Researcher: The target is a phage protein from Cellvibrionaceae: MANPTILIKEYNIIWEALAHYEKYLEQMSLSSSSEDEELIFDEKLQDIESARKTIQYGALNSYGVELK

The starting antibody Fv, numbered sequentially along each chain, is: VH: QVQLPESGPRLVKPSETLSLTCSVSGESISNEGYRWTWIRQHPGKGLEWIGNILLEEFINYSPSLKTRLTISIDTSKNQFYLRLNSATAADTAVYYCARLYRIIMTFEKVEGDKDVWGQGTTVTVSS VL: DIVMTQSPLSLPVTPGEPASISCRSSQSLPDDDGYTLLDWYLQKPGQSPQLLIYLVSNRFSGVPDRFSGSGSGTYFTLKISRVEAEDVGVYYCMQLTQAPYTFGQGTKVEIK

Computed backbone of the complex, before any changes:
């Protein structure tokens, strides 16, 4: 089976969800009680940045849509 | 102020490669978010999408042309290219390069960003 | 591939009167909460195509109010409420919902 098509509304919802999760992780990193805990959240923030790029480029390539 | 002149040979012999250049002026082709596109128009007929390139690596080809078609980009020269191998008389057309419009989408609204087309260049495939 | 079929192919009009062009797709175009990637272009004589309408019904900046688009599923319409001499040319619908992106055959609008 071919890869499923991601709809415009799905791109948009995923984009917003990633933005919300990013804010949560930023708050958790700032309020962390140890360097080990802070590193865990900072690594997740790097993964979020990569995921936002993937979603953005997918929307642009499939539909010419820039998510904001 | 953005302009996309097409250039290349106007006459191509059958079986040879059709090669065109789109030169982008007035903005950097490395600006993100645009599909840099080739479209052609056969004599007395309508428009046909050929393919596009986004971000130097996301390339989409028309399936009917895919086996003969290469689209590429050179950001240092601010140009993108069309190569169509094994040309036939059926490839005779006006060729346009274009920056397809972009939709700017927030969760609640959309805005269209203007498309830009070249003036077109006629390529004839004939012996 | 999604085949786009326009009707009529030739449309002679009298200035000041309305005009209507239809576009049918060979399969339903997704309606993604009002986001259907169906566009209308005008190619005026001797010019490159220019975008008029995107997402079925959104007029592009600078397009006069007399142009309107509508439709869903497999049937879409471009209407010109009062045709002016500058509106002559070939009108194309285009679907961008999936590659290959495809155009209708074009509708030639001319003054009779």
């Amino acid at each position: 089976m071919a890869n499923p098509t991601i709809l415009i509304k799905e791109y948009n919802i995923i984009w917003e969800a990633l933005a919300h999760y990013e804010k949560y992780l930023e708050q958790m990193s700032l309020s962390s009680s140890s360097e080990d805990e802070e590193l865990i959240f900072d690594e997740k923030l790097q993964d979020i940045e990569s995921a936002r790029k993937t979603i953005q480029y997918g929307a642009l390539n499939s539909y010419g849509v820039e998510l904001k | 102020q953005v302009q996309l002149p097409e250039s290349g040979p106007r006459l191509v012999k059958p079986s040879e490669t059709l090669s065109l250049t789109c030169s982008v002026s007035g903005e950097s082709i490395s600006n993100e978010g645009y599909r840099w596109t080739w479209i052609r128009q056969h004599p007395g007929k309508g428009l046909e999408w050929i393919g596009n390139i986004l971000l130097e690596e996301f390339i989409n080809y028309s399936p009917s042309l895919k086996t003969r078609l290469t689209i590429s980009i050179d950001t240092s020269k601010n140009q993108f290219y069309l190569r169509l191998n094994s040309a036939t008389a059926a490839d005779t057309a006006v060729y346009y390069c274009a920056r397809l419009y972009r939709i700017i989408m927030t969760f609640e609204k959309v805005e269209g960003d203007k498309d830009v087309w070249g003036q077109g260049t006629t390529v004839t495939v004939s012996s | 591939d999604i085949v786009m079929t326009q009707s009529p192919l030739s449309l002679p009009v009298t200035p000041g009167e309305p005009a209507s062009i239809s576009c049918r797709s060979s399969q339903s175009l997704p309606d993604d909460d009002g986001y259907t990637l169906l566009d209308w272009y005008l190619q005026k004589p001797g010019q490159s195509p220019q975008l008029l309408i995107y997402l079925v019904s959104n007029r592009f900046s600078g397009v006069p109010d007399r142009f309107s688009g509508s439709g869903s599923g497999t049937y879409f319409t471009l209407k010109i409420s009062r045709v002016e001499a500058e509106d002559v040319g070939v009108y194309y619908c285009m679907q961008l919902t999936q590659a290959p992106y495809t155009f209708g055959q074009g509708t030639k609008v001319e003054i009779k």

Modeller: All structures and binding effects here are computed predictions, not measurements.

Researcher: The first trial combines heavy-chain Ile103Leu with light-chain Asp32Glu and Tyr101Gln. Ile103 pairs backbones with target Gly64 and Glu66 and contacts Val65. Asp32 lies against target Leu7, Ile8 and Lys9, accepting backbone hydrogen bonds, while Tyr101 grazes Asn61 and Ser62. Does binding drop?

Modeller: Yes, predicted binding drops, and no reliable pose emerges. Glutamate's extra length may misplace those hydrogen bonds, but no swap is isolated.

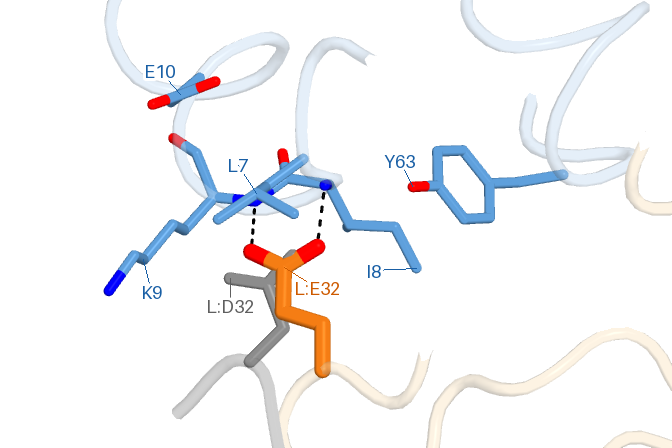
Light-chain Asp32Glu near target Leu7, Ile8 and Lys9, with the old side chain gray, the new orange and target residues blue. The close-ups each come from a single predicted structure, whose polar contacts are dashed; the description keeps to bonds found in a majority of the models.

Researcher: Take heavy-chain Thr106Val and Lys114Glu with light-chain Thr97Leu. Thr106 rests on target Lys68, Lys114 has no steady contact, and Thr97 brushes Tyr63. True or false: binding weakens.

Modeller: True, it is predicted to weaken. The complex is too uncertain for contacts to explain why.

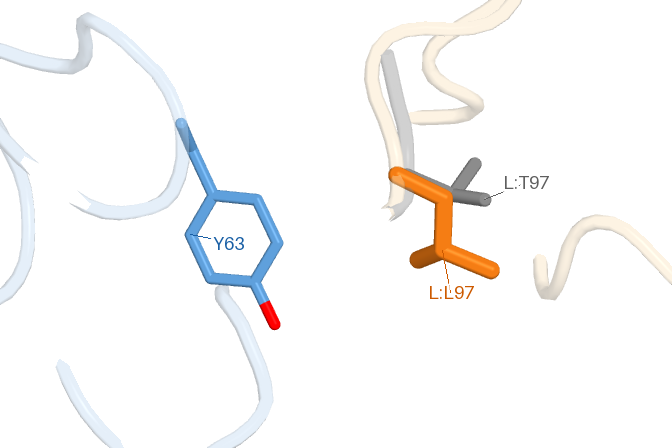
Light-chain Thr97Leu beside target Tyr63, overlaid on the earlier pose.

Researcher: Heavy-chain Phe107 sits against target Glu16. Does Phe107Gly bring stronger binding?

Modeller: Yes, stronger predicted binding, making this the running best. The glycine backbone hydrogen-bonds to target Asn12. Shedding the ring probably lets the loop settle against that helix.

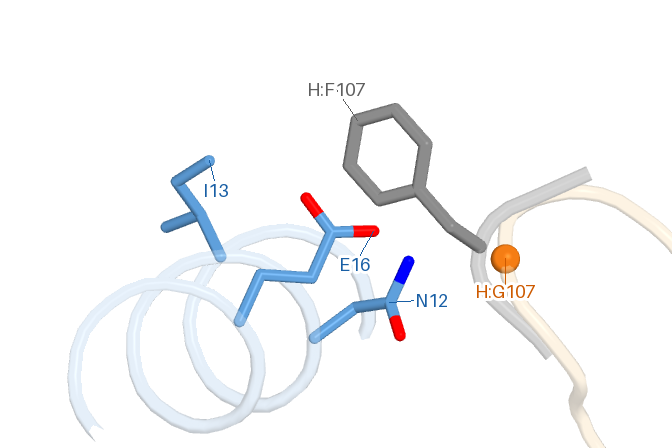
Heavy-chain Phe107Gly near target Asn12 and Glu16.

Researcher: Heavy-chain Leu55 contacts target Tyr57, and Gly107 now bonds to Asn12. If built, would a variant with Leu55Val and Gly107Ala beat the running best?

Modeller: Probably not; it is predicted to fall far short. Both positions lose steady contact, and heavy-chain Met105 leaves target Asn12, although heavy-chain Glu32 and Glu56 reach Tyr57. Valine may be too short, or alanine may hinder the loop's approach.

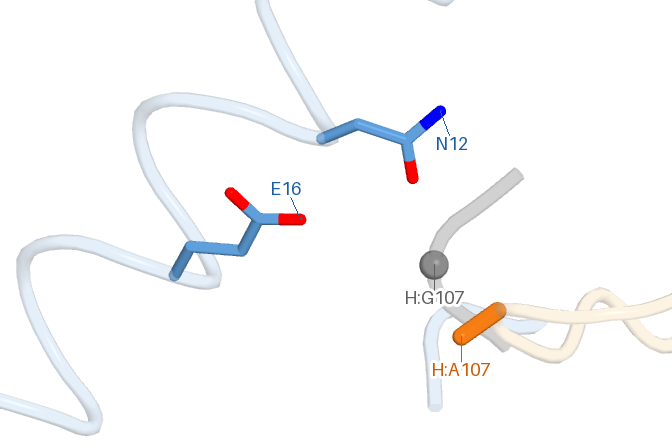
Heavy-chain Gly107Ala near target Asn12 and Glu16.

Researcher: Heavy-chain Arg35 lightly touches target Leu60, Tyr63 and Gly64. Is the effect of Arg35Trp positive, negative or null?

Modeller: Strongly negative in the prediction, with no dependable pose. A broad, rigid ring probably cannot fit where flexible arginine does.

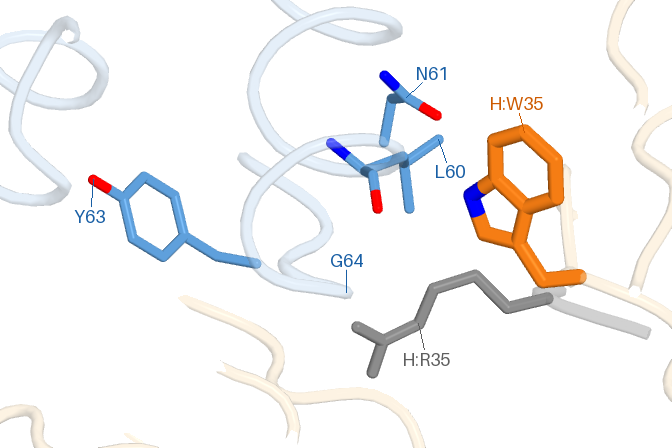
Heavy-chain Arg35Trp near target Leu60, Tyr63 and Gly64.

Researcher: Heavy-chain Leu54 nestles against target Leu60 and Asn61, and heavy-chain Tyr101 skims Gly64. Do Leu54Pro and Tyr101Glu together gain or lose affinity?

Modeller: They lose much predicted affinity, and the docking becomes uncertain. Proline could distort CDR-H2, or glutamate could bury an unpaired charge.

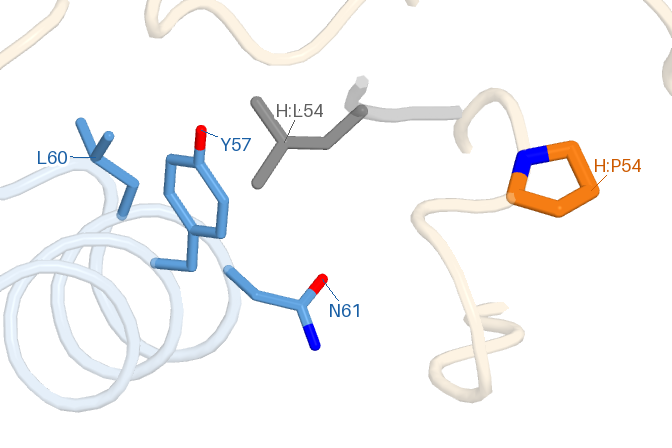
Heavy-chain Leu54Pro near target Tyr57, Leu60 and Asn61, overlaid on the earlier pose.

Researcher: Judge heavy-chain Ile103Ser, at the residue that pairs with the target's backbone and covers Val65. Does binding drop?

Modeller: Yes, predicted binding drops steeply, leaving no trustworthy pose. Serine keeps the same backbone groups, so the pairing probably needs a sizeable hydrophobic side chain to support it.

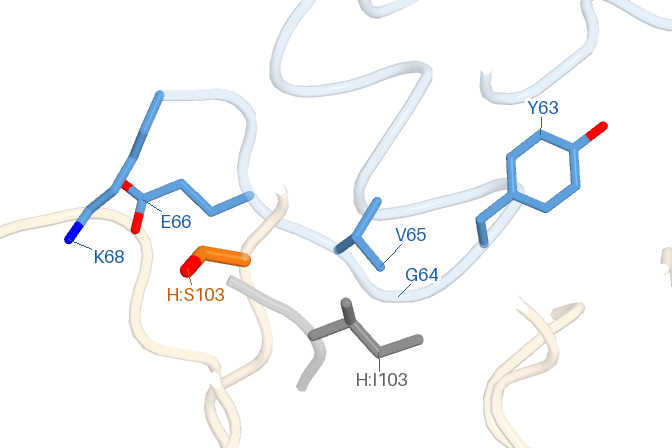
Heavy-chain Ile103Ser near target Gly64, Val65 and Glu66.

Researcher: Light-chain Leu96 and Ala99 have no steady target contact. True or false: Leu96Phe with Ala99Phe weakens binding.

Modeller: False, predicted binding strengthens, and both are kept. Phe96 grazes target Ser62 and Tyr63, and Phe99 grazes Asn61 and Ser62. Heavy-chain Arg35 settles on target Gly64, and light-chain Asp33 forms a salt bridge with Lys9. The rings may fill spare room and steady the interface.

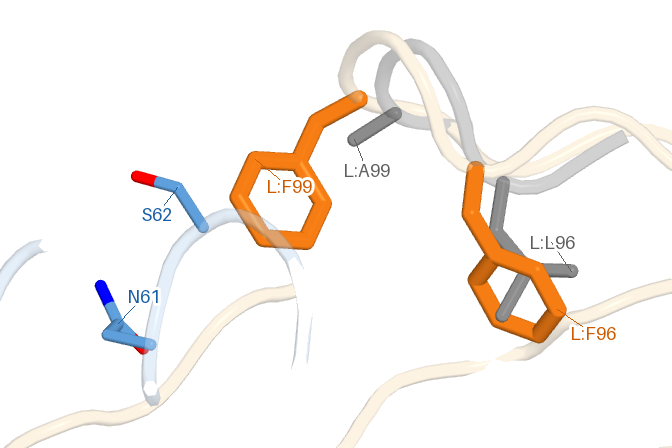
Light-chain Leu96Phe and Ala99Phe near target Asn61 and Ser62.

Researcher: Light-chain Leu37 lies against target Ile8 and Tyr63. Does Leu37Arg bring stronger binding?

Modeller: No, predicted binding weakens greatly, without a credible pose. A long, charged side chain probably suits this hydrophobic patch poorly.

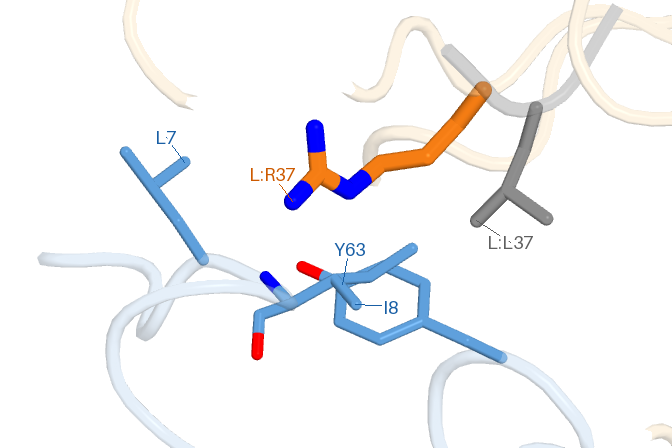
Light-chain Leu37Arg near target Ile8 and Tyr63.

Researcher: Consider heavy-chain Tyr101Ser and Thr106Val with light-chain Tyr35Arg and Tyr101Ala. The heavy-chain residues brush target Gly64 and Lys68, respectively. Light-chain Tyr35 contacts Ile8, and light-chain Tyr101 hydrogen-bonds to Ser62's backbone. Would this beat the running best?

Modeller: Probably not; they are predicted to be about even, so the running best stays. The Ser62 bond and Lys9 salt bridge disappear, and light-chain Arg35 only skims Ile8. Meanwhile heavy-chain Ile104, Met105 and Val106 pack against target Glu66, Leu67 and Lys68, perhaps compensating.

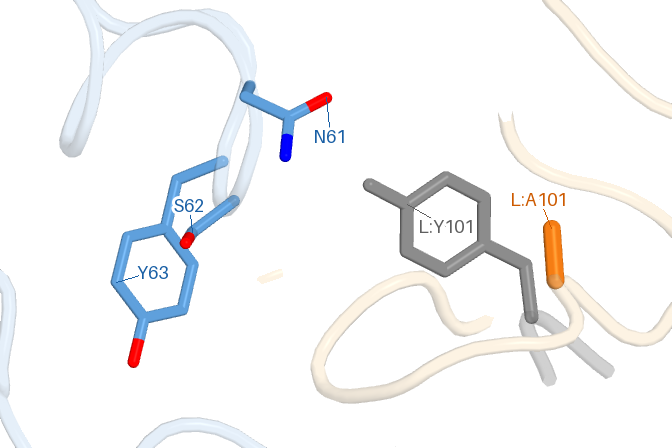
Light-chain Tyr101Ala near target Asn61, Ser62 and Tyr63.

Researcher: Now heavy-chain Leu54Lys and Arg102Asn with light-chain Asp33Gln. Leu54 contacts target Leu60 and Asn61, Arg102 touches Leu60 and salt-bridges Glu66, and Asp33 salt-bridges Lys9. Positive, negative or null?

Modeller: Sharply negative by prediction, with the pose unresolved. Removing the salt-bridging charges and putting lysine beside a hydrophobic residue could each contribute.

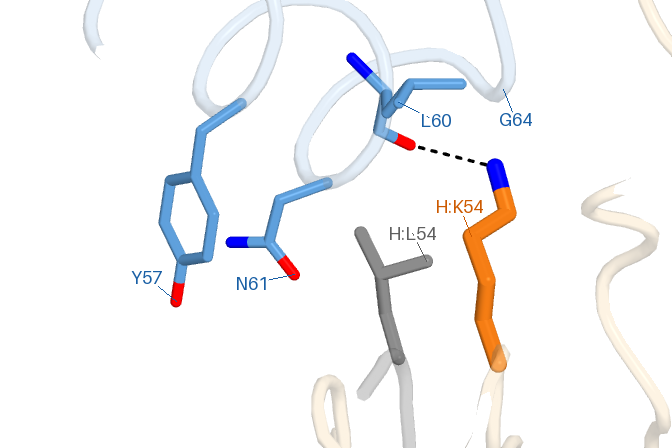
Heavy-chain Leu54Lys near target Tyr57, Leu60 and Asn61.

Researcher: Take heavy-chain Arg102Lys, Ile103Leu and Val110Ile. Arg102 and Ile103 hold the target's Gly64 to Glu66 stretch, while Val110 has no steady contact. Is affinity gained or lost?

Modeller: Predicted affinity is gained, and all three carry forward. Lysine keeps the salt bridge, leucine keeps the backbone pairing and Val65 contact, and Ile110 makes no steady contact. The chemistry is conserved, so the contacts leave the gain unexplained.

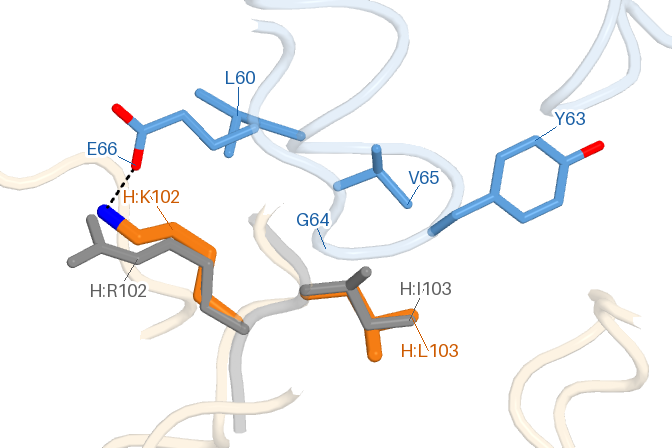
Heavy-chain Ile103Leu and Arg102Lys near target Leu60, Gly64, Val65 and Glu66.

Researcher: Judge heavy-chain Arg35Ser, Leu54Tyr and Tyr101Trp. Arg35 rests on target Gly64, Tyr101 grazes it, and Leu54 meets Leu60 and Asn61. Does binding drop?

Modeller: Yes, predicted binding falls heavily, and no clear pose remains. Serine may leave a gap, while the larger rings may crowd the end of the target's helix.

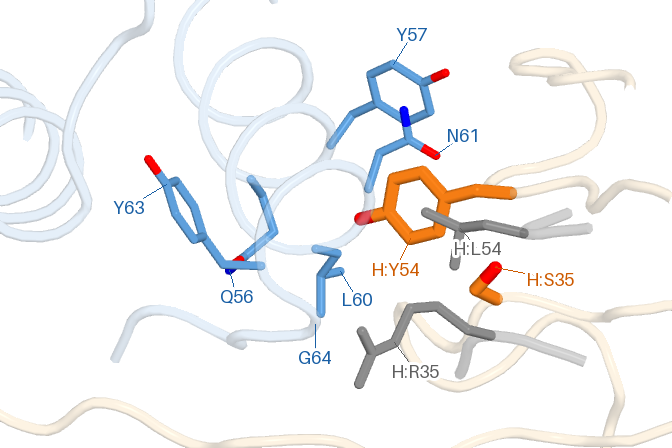
Heavy-chain Leu54Tyr and Arg35Ser near target Tyr57, Leu60, Asn61 and Gly64.

Researcher: Next come heavy-chain Tyr101Lys and Lys114Glu with light-chain Asp31Glu and Leu37Pro. Tyr101 skims target Gly64, Leu37 contacts Ile8 and Tyr63, and the others lack steady contacts. True or false: binding weakens.

Modeller: False, it is predicted to strengthen, and all four join the running best. Pro37 keeps only Tyr63, Lys101 still skims Gly64, and neither glutamate engages the target. Heavy-chain Met105 loses target Val65, but heavy-chain Arg35 gains a hydrogen bond to Tyr63's backbone. A subtle reseating may help, though no single swap can be credited.

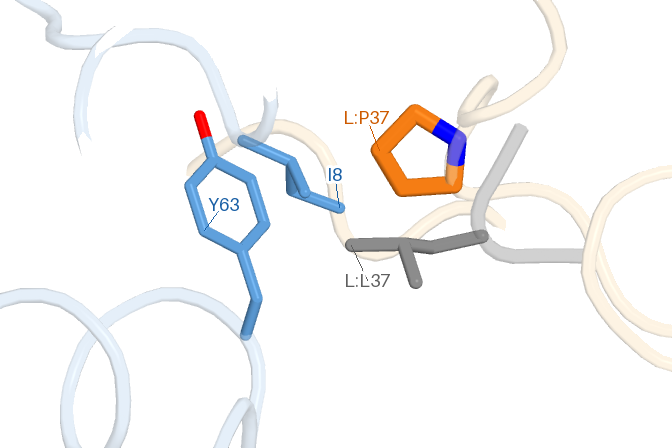
Light-chain Leu37Pro near target Ile8 and Tyr63.

Researcher: Consider heavy-chain Gly33Asp and Ile110Thr with light-chain Asp32Ser and Tyr101Phe. Gly33 and Ile110 brush target Leu60 and Ile8, respectively. Asp32 bonds to the backbone of Ile8 and Lys9, and Tyr101 to that of Ser62. Does stronger binding result?

Modeller: No, predicted binding is far weaker, with no convincing pose. Losing the light-chain hydrogen bonds is one possible cause, although an earlier variant managed without the Ser62 bond.

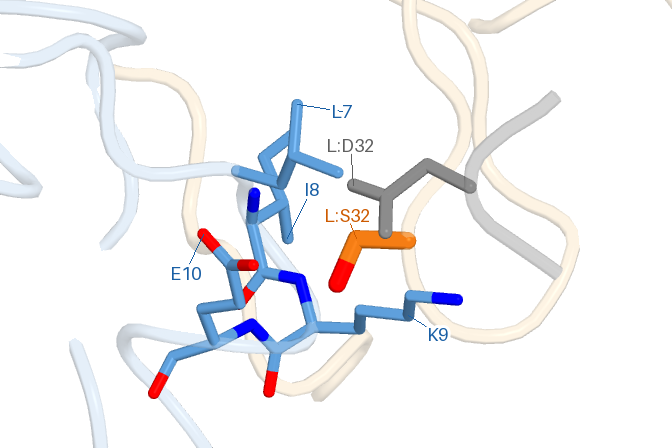
Light-chain Asp32Ser near target Leu7, Ile8 and Lys9, overlaid on the earlier pose.

Researcher: Take heavy-chain Gly33Asp and Leu103Val with light-chain Tyr35Arg. Gly33 borders target Leu60, Leu103 pairs backbones and covers Val65, and Tyr35 contacts Ile8 and Lys9. Would this beat the running best?

Modeller: Probably not; predicted binding falls far short, and the placement is unreliable. Tyr35Arg was tolerated in another combination, so suspicion leans toward aspartate beside Leu60 or valine's shorter reach.

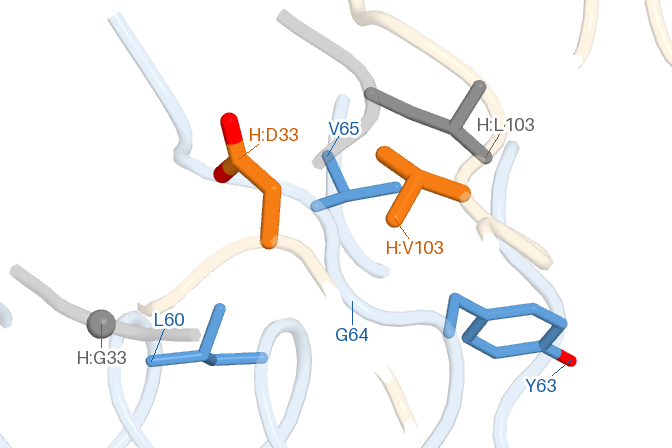
Heavy-chain Leu103Val and Gly33Asp near target Leu60, Gly64 and Val65.

Researcher: Heavy-chain Leu54 contacts target Leu60 and Asn61, and light-chain Phe96 now leans on Tyr63. Is Leu54Phe with Phe96Trp positive, negative or null?

Modeller: Negative, as predicted here. Both keep their partners and Phe54 adds target Tyr57, but heavy-chain Arg35 loses its bond to Tyr63. The added bulk may nudge the target out of position.

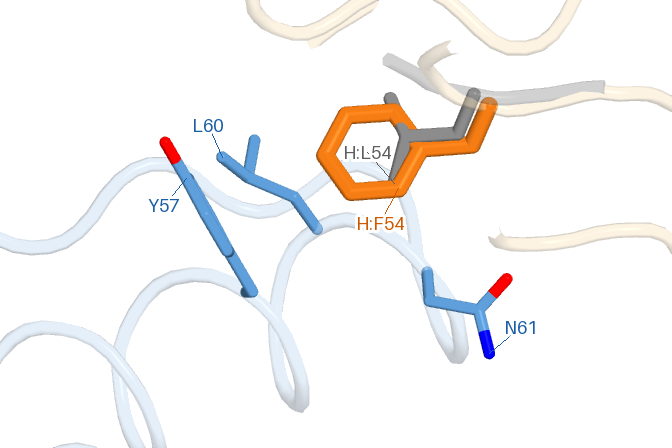
Heavy-chain Leu54Phe near target Tyr57, Leu60 and Asn61.

Researcher: Consider heavy-chain Gly33Glu and Leu54Ser with light-chain Tyr35Asn. Gly33 and Leu54 flank target Leu60, and Tyr35 covers Ile8 and Lys9. Is affinity gained or lost?

Modeller: Much predicted affinity is lost. Glu33 hydrogen-bonds to target Tyr57, Ser54 moves onto it, and Asn35 keeps only Ile8. Heavy-chain Arg35 trades target Tyr63 and Gly64 for Leu60, and heavy-chain Asn60 loses its bond to Asn61. The binder seems to slide, gaining contacts worth less than those it gives up.

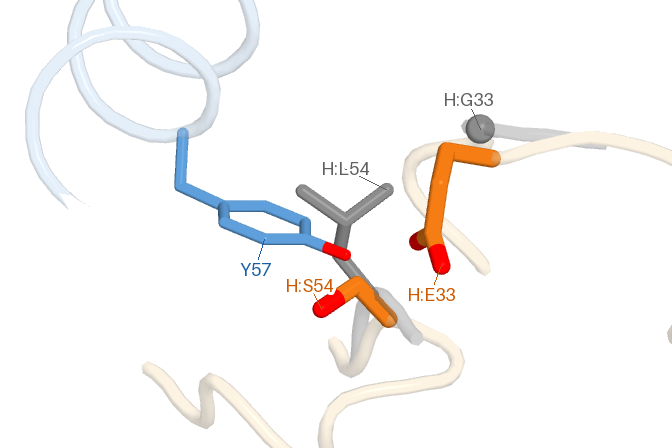
Heavy-chain Leu54Ser and Gly33Glu near target Tyr57, with the old binder overlaid on the new pose.

Researcher: Which design is best overall?

Modeller: The one completed by the trial containing light-chain Leu37Pro, predicted to bind far better than the start: VH: QVQLPESGPRLVKPSETLSLTCSVSGESISNEGYRWTWIRQHPGKGLEWIGNILLEEFINYSPSLKTRLTISIDTSKNQFYLRLNSATAADTAVYYCARLKKLIMTGEKIEGDEDVWGQGTTVTVSS VL: DIVMTQSPLSLPVTPGEPASISCRSSQSLPEDDGYTPLDWYLQKPGQSPQLLIYLVSNRFSGVPDRFSGSGSGTYFTLKISRVEAEDVGVYYCMQFTQFPYTFGQGTKVEIK

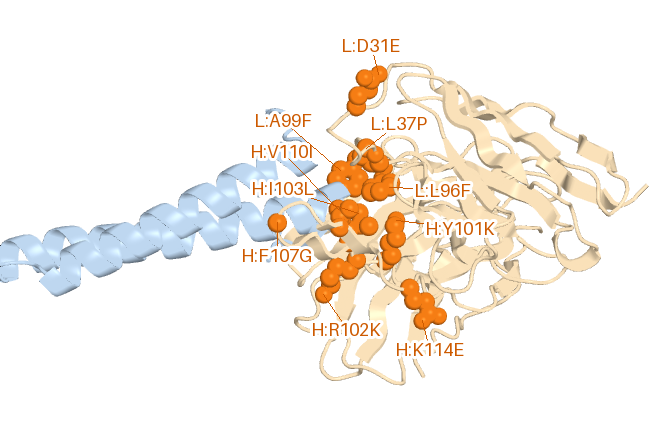
The final complex, with the target pale blue, the binder pale orange and side chains that differ from the start as orange spheres.

Researcher: What does this target want from a binder?

Modeller: The predictions favor a CDR-H3 that pairs backbones with target Gly64, Glu66 and Lys68 through heavy-chain Leu103 and Met105. They favor a positive charge at heavy-chain 102 for Glu66, leucine or isoleucine at 103 for Val65, and glycine at 107 near Asn12.

Along the target's Tyr57 to Gly64 stretch, they favor heavy-chain Leu54, Leu55 and Phe58 for packing, Asn60 and Arg35 for hydrogen bonds, and light-chain phenylalanines at 96 and 99. Target Ile8 and Lys9 suit light-chain Asp32 for backbone bonding, Asp33 for charge pairing and Tyr35 for packing.

The clearest things to avoid are tryptophan at heavy-chain 35, serine at heavy-chain 103 and arginine at light-chain 37. Every variant replacing heavy-chain Leu54 or Gly33, or light-chain Asp32, also has weaker predicted binding, though always alongside other swaps.